The target is a stress-response A/B barrel domain-containing protein from Mycobacteriaceae: MPFTHIVMFKWKDESFAGQPVADALQAVVATVDGVQSYVCGPDINFSPGSVDFAVVGTFDDRDSFVAYRDHPEHQRIINEMIVPNLDTRTVAQLES

The starting binder is a nanobody, numbered sequentially along its chain: QVQLQESGGGSVQAGGSLTLSCAASGYTDDSYIMGWFRQAPGKENEGVAAIVWYIGFTTYADSVKGRFTISRDNAKDTVYLRMNSLKPEDTAIYYCASKDLSNYGTIGFDYWGQGTQVTVSS

Here is the predicted structure of the unmutated complex.
Amino acid sequence: MPFTHIVMFKWKDESFAGQPVADALQAVVATVDGVQSYVCGPDINFSPGSVDFAVVGTFDDRDSFVAYRDHPEHQRIINEMIVPNLDTRTVAQLES
Amino acid sequence: QVQLQESGGGSVQAGGSLTLSCAASGYTDDSYIMGWFRQAPGKENEGVAAIVWYIGFTTYADSVKGRFTISRDNAKDTVYLRMNSLKPEDTAIYYCASKDLSNYGTIGFDYWGQGTQVTVSS
């Protein structure tokens, strides 16, 4: 059953450049099996109430998502690039 | 127009080493990801390694981590894949590919080389 992971970030410092985070995530996804689609990046700030960064990924199943979540390079991005700059994290996950 | 040309493929014994090269041309800036993919007979194409050019961030598939190293030479617009401790399972056609970082809405890579054969004998 396809598994969709949605996460949104707000940064501690609004001047933090999220594009390197997005580019690193795209590189990791290139080496992970079971990804159907993956869009991420700085929010374009088009609507009021916008966040700073979003990820929308769809995986073949729950196990494919878990492999991505626990992938050492993904964890490195989290620990080195995201967590140090993160104010808030909001998550939604769906199965279809 | 972006063009990618692989070189360095060949045959080696298990435990041996090879280094693949990919010369890139046609880029106007450094806003891209370079990747190595491989396709073994009867298997789907899989991502092996990637580098985000402008920050030097590298990533690897679990099956090759610790054995393969991706690197770049900015002066030559060239990316390398150093492959050590090769196994028969690494036998495949290896493709260099790149993704323009302005094409964020897709998984796919935008430009592909012609591929180079790597054969690992037991």

The site centres on the target helix carrying Asp23, Ala27 and Ala30, flanked by a second helix bearing Glu73 and Ile77 and a strand around Tyr38. The nanobody meets it chiefly through CDR2, with contributions from CDR1, CDR3 and the framework. All structures and binding effects described here are computed, and none is measured. Each trial modifies the baseline, the best design so far.

## Trial 1: V52I and F109M

Judged against the starting design, V52I with F109M confers greatly diminished predicted binding. In the baseline, Val52 of CDR2 rests against the target's Asp23, and Phe109 of CDR3 covers its Ala30. The variant yields no reliable pose, so the added bulk at 52 and the lost ring at 109 cannot be weighed separately.

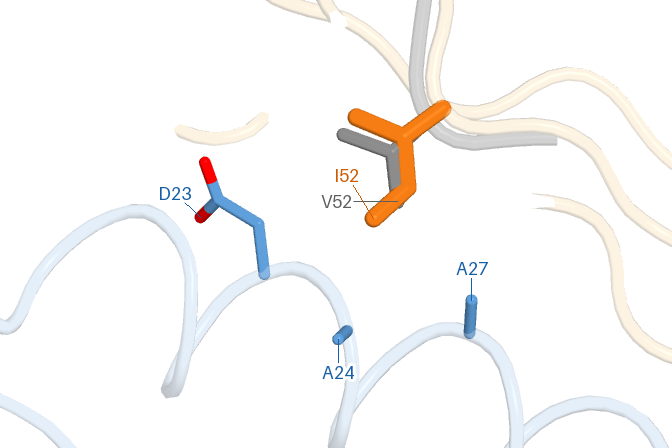
V52I beside target Asp23, Ala24 and Ala27, with the old side chain gray, the new one orange and target residues blue. Only one of the repeated predictions is pictured each time, with dashes for its possible hydrogen bonds; some don't hold up in repeat predictions, and the text doesn't count them.

## Trial 2: V52R and F109K

The modelled interface after V52R and F109K is much less stable. Both replacements put long, charged side chains where nonpolar ones meet the helix. Arginine could in principle pair with the target's Asp23, but no dependable complex emerges to support this.

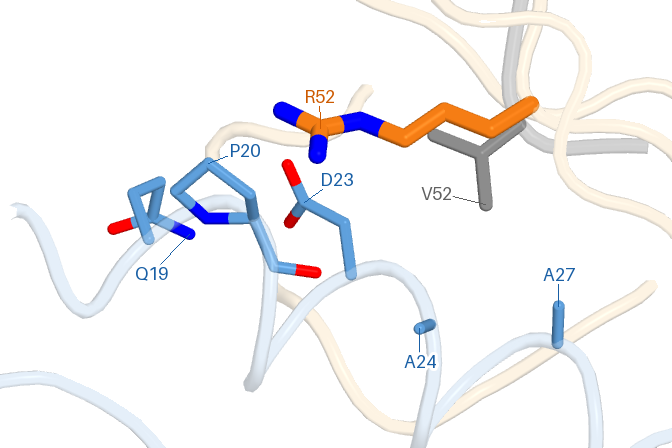
V52R, laid onto the baseline pose, with target Gln19, Pro20, Asp23, Ala24 and Ala27.

## Trial 3: I55M and F57P

For the I55M and F57P variant, predicted binding strength shrinks sharply. In CDR2, Ile55 normally touches the target's Pro20, while Phe57 spans both target helices at Ala24, Val28, Arg76 and Ile77. Proline removes that ring and constrains the backbone, a likely but unisolated reason that the pose becomes uncertain.

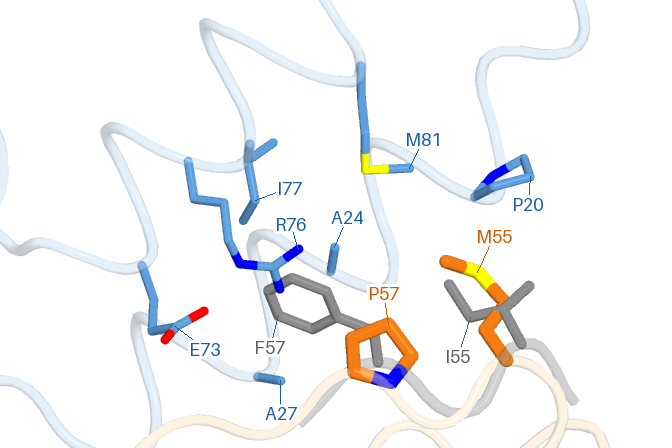
F57P and I55M near target Pro20, Ala24, Arg76 and Ile77.

## Trial 4: F57Y and F109G

With F57Y and F109G, predicted binding deteriorates. Tyr57 keeps most of the original packing, trades the target's Arg76 for Ala27, and hydrogen-bonds to its Glu73. Gly109 leaves the target's Ala30 uncovered, which may outweigh the new bond.

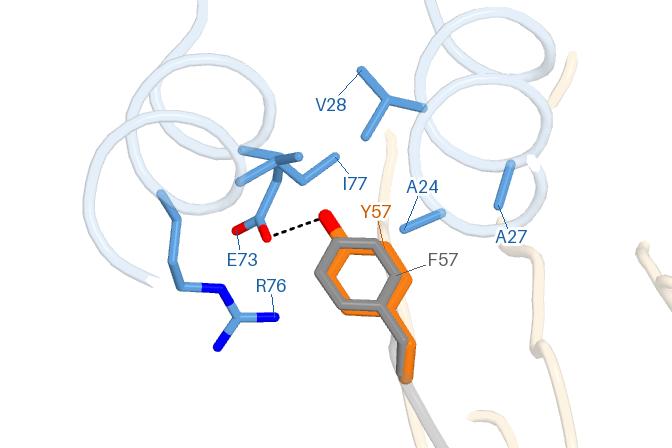
F57Y among target Ala24, Val28, Glu73 and Ile77.

## Trial 5: I33L

Judged against the baseline, I33L confers improved predicted binding. Like isoleucine, Leu33 in CDR1 lies against the target's Gln26 and Ala27. Binder Phe57 gains contact with Ala27, while binder Thr58 loses its backbone hydrogen bond to the target's Arg76. Moving the side-chain branch outward may let the loops settle better on the helix. Leu33 is carried forward.

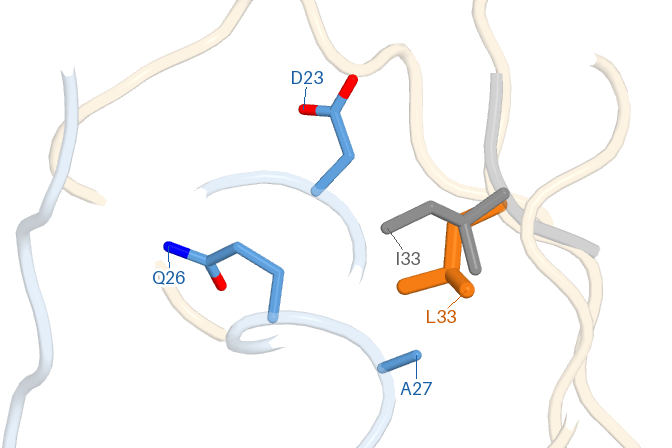
I33L beside target Asp23, Gln26 and Ala27.

## Trial 6: T59R and L101V

The interface after T59R and L101V is predicted to be far less stable, with no trustworthy pose. Thr59 in CDR2 nestles against the target's Ala27, Val28 and Glu73 and hydrogen-bonds to its Thr31. Arginine may be too large here, and valine may fall short of the target's Asp23, which Leu101 reaches from CDR3.

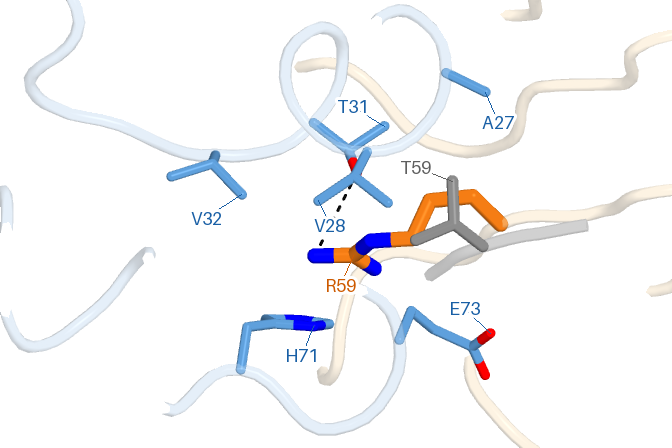
T59R near target Ala27, Val28, Thr31 and Glu73.

## Trial 7: F109I

For the F109I variant, computed binding strength shrinks. Ile109 fails to hold the target's Ala30. Binder Leu33, Ala50 and Thr59 also lose contacts with target Gln26, Ala27 and Thr31, respectively. This single replacement suggests that hydrophobicity alone is insufficient, and that the ring's reach helps seat the wider interface.

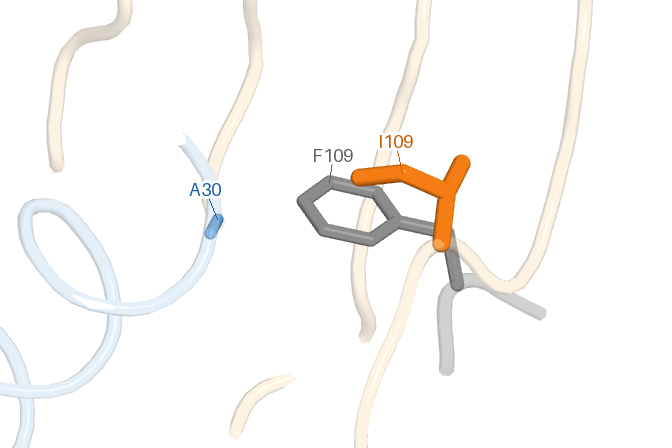
F109I opposite target Ala30.

## Trial 8: A50S and I55L

With A50S and I55L, predicted binding persists roughly unchanged. Ser50 in CDR2 swaps alanine's packing on the target's Ala27 for a hydrogen bond to that residue's backbone, and Leu55 preserves the contact with target Pro20. Binder Thr59 gains packing on target Thr31, while binder Tyr104 loses packing on target Gln19. The baseline stands.

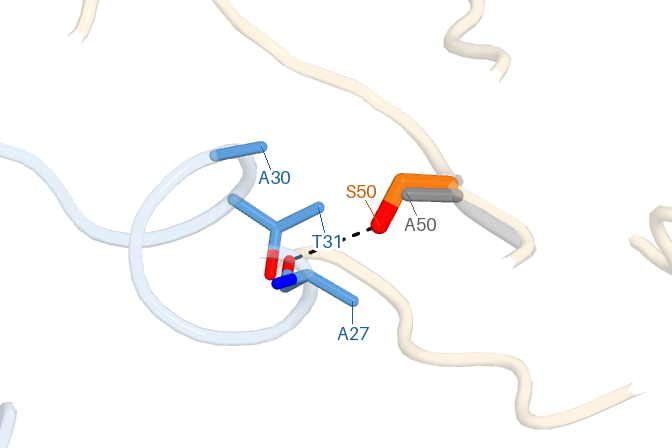
A50S near target Ala27, Ala30 and Thr31.

## Trial 9: A50T and Y104S

Against the baseline, A50T with Y104S confers much weaker predicted binding, and no credible complex forms. Threonine adds a branch close to the target's Ala27 and may crowd it. Serine removes the CDR3 ring that touches and hydrogen-bonds to the target's Gln19. Either could contribute.

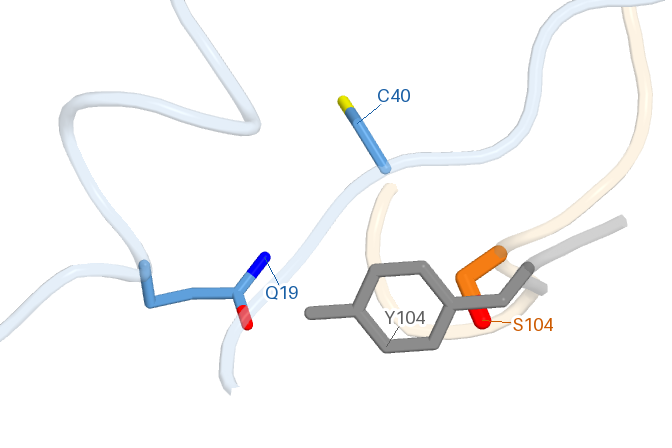
Y104S with target Gln19 and Cys40.

## Trial 10: Y54G and F109L

After Y54G and F109L, the modelled interface is far less stable and its geometry unresolved. Glycine strips CDR2 of tyrosine's packing on the target's Pro20 and Asp23, along with its hydrogen bond to Asp23. Leucine simultaneously replaces the ring over target Ala30, so two aromatic contacts are at stake.

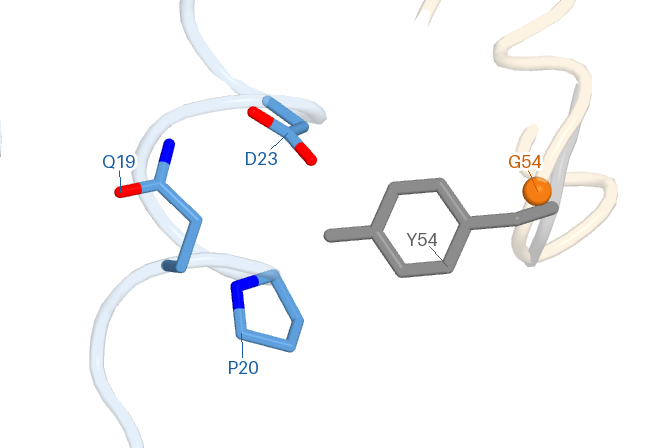
Y54G near target Gln19, Pro20 and Asp23.

## Trial 11: S102R and Y104I

For the S102R and Y104I variant, predicted binding strength grows greatly. Ile104 gives up tyrosine's contacts with the target's Gln19 and instead meets Val39 on the target strand, a natural partner for an aliphatic side chain. Arg102, like the serine before it, makes no lasting contact, so any contribution from it is unexplained. Both CDR3 replacements enter the baseline, with neither tested alone.

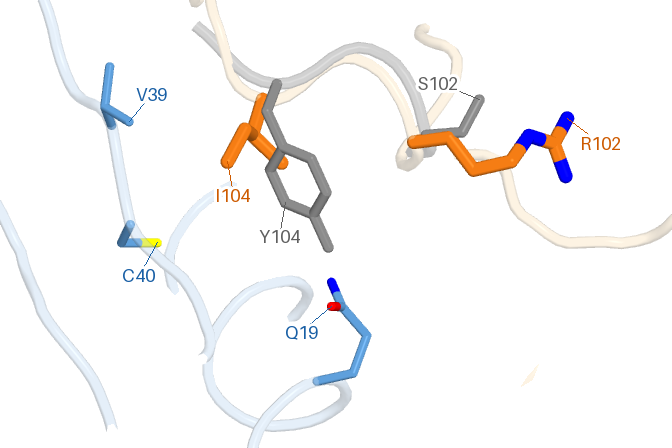
Y104I and S102R with target Gln19, Val39 and Cys40.

## Trial 12: Y54L

With Y54L, predicted binding deteriorates. Tyr54 both touches and hydrogen-bonds to the target's Asp23, whereas Leu54 holds no stable contact, although binder Leu101 picks up target Gln26. The exposed carboxylate appears to favor a long side chain ending in a hydroxyl.

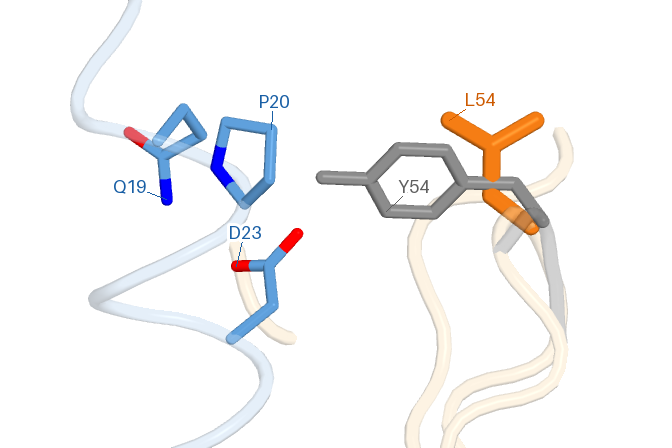
Y54L near target Gln19, Pro20 and Asp23.

## Trial 13: A50Q and Y54K

Judged against the baseline, A50Q with Y54K confers greatly diminished predicted binding. Glutamine may overfill the space that Ala50 occupies against the target's Ala27. Lysine offers a charge complementary to the target's Asp23 but lacks tyrosine's rigid ring. Without a reliable pose, both explanations remain tentative.

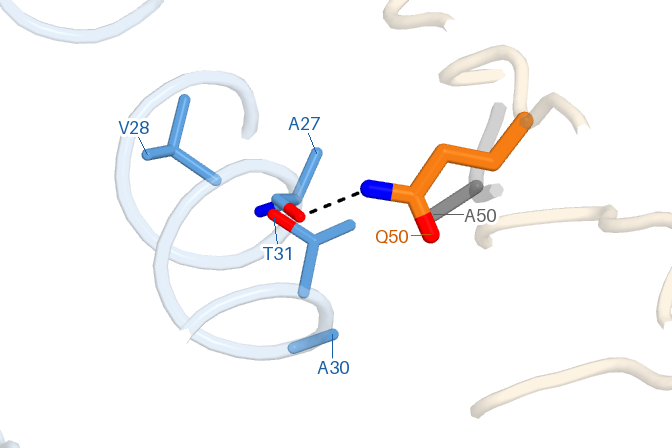
A50Q near target Ala27, Val28, Ala30 and Thr31.

## Trial 14: V52L and G105P

The interface after V52L and G105P is computed to be much less stable. Leu52 still meets the target's Asp23, and Pro105 in CDR3 presses on target Val39, which glycine only grazes. However, binder Leu33 loses target Gln26 and binder Ala50 loses target Ala27. Extra bulk or a stiffer loop may lift the nanobody away from the helix.

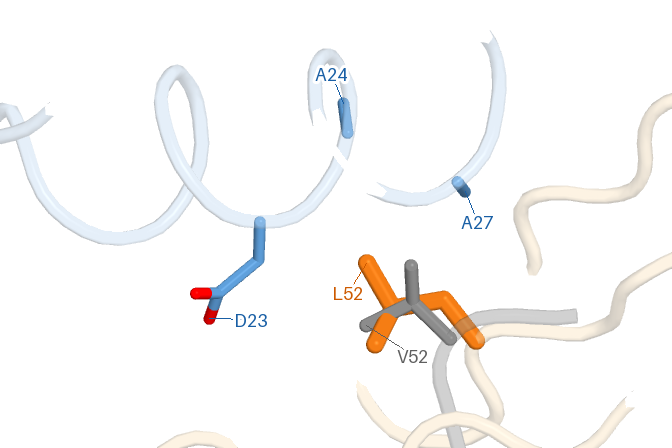
V52L beside target Asp23, Ala24 and Ala27.

## Trial 15: A50P and F57L

For the A50P and F57L variant, predicted binding strength shrinks steeply, leaving no convincing pose. Proline may distort the binder backbone facing the target's Ala27. Leucine offers less surface than Phe57 for covering target Ala24, Ala27, Val28 and Ile77.

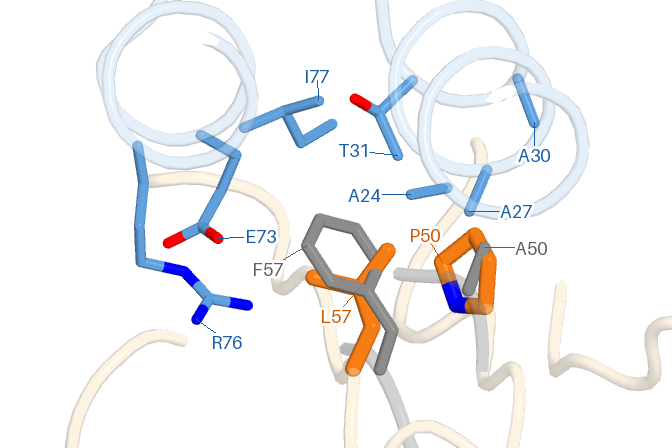
F57L and A50P near target Ala24, Ala27, Thr31 and Ile77.

## Trial 16: L101K

With L101K, predicted binding deteriorates severely. Leu101 lies against the target's Asp23, but Lys101 forms neither a salt bridge nor any other persistent contact. Binder Tyr54 regains target Pro20, to no net benefit. Nonpolar fit seems to matter more here than an opposite charge nearby.

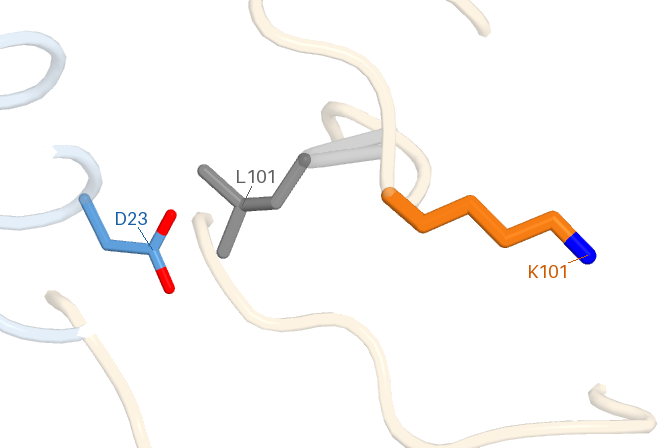
L101K opposite target Asp23.

## Trial 17: T59A and I104T

Judged against the baseline, T59A with I104T confers improved predicted binding. Ala59 retains the packing on the target's Ala27, Val28 and Glu73 while dropping the hydrogen bond to its Thr31. Thr104 only brushes target Tyr38, Val39 and Cys40, where isoleucine sits firmly on Val39. These lighter contacts do not explain the gain, though smaller side chains might permit a closer approach. Both replacements are kept.

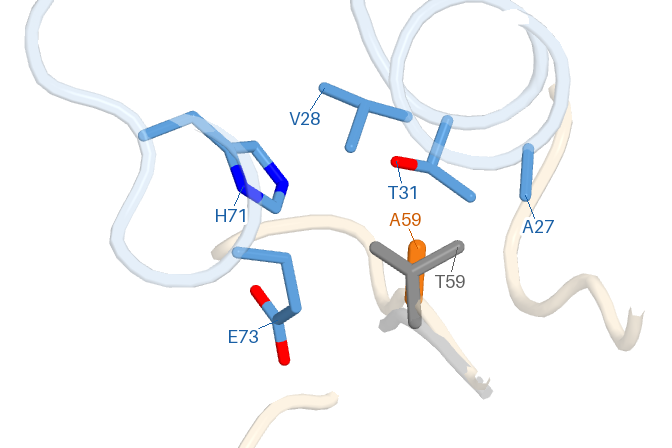
T59A near target Ala27, Val28, Thr31 and Glu73.

## What the target wants

The best design overall carries I33L, T59A, S102R and Y104T, and is predicted to bind far better than the start, with a confidently modelled interface: QVQLQESGGGSVQAGGSLTLSCAASGYTDDSYLMGWFRQAPGKENEGVAAIVWYIGFTAYADSVKGRFTISRDNAKDTVYLRMNSLKPEDTAIYYCASKDLRNTGTIGFDYWGQGTQVTVSS

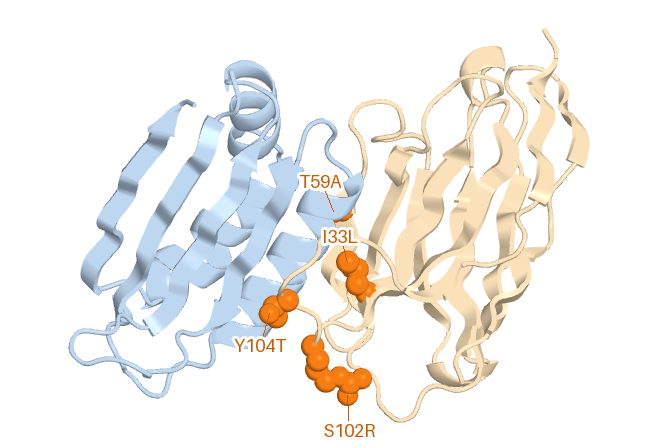
The whole final complex, with the target pale blue, the binder pale orange and side chains that differ from the start as orange spheres.

The predictions favor close, largely nonpolar coverage of the target's alanine-rich helix. Around target Ala27, this means leucine at binder position 33 and small side chains at 50 and 59. Binder Val52 and Leu101 rest against target Asp23. Three binder rings appear worth preserving: Tyr54 bonding to that aspartate, Phe57 bridging the helices, and Phe109 covering target Ala30. The evidence for 50, 52, 57 and 59 comes only from paired replacements.

At the edges, binder Ile107 meets target Val35, Ser37 and Tyr38. In the framework, Lys65 forms a salt bridge with target Glu73, and the Tyr60 backbone bonds to target His71. Binder position 104 needs no ring, since isoleucine and threonine each appear in an improved design, the former arriving with Arg102.

The predictions disfavor aliphatic substitutes for Tyr54 or Phe109, and lysine at 101. More tentatively, they argue against prolines at the interface and against added bulk or charge at 50, 52 and 59. On this surface, a good steric fit appears to count for more than an extra hydrogen bond or a promising charge.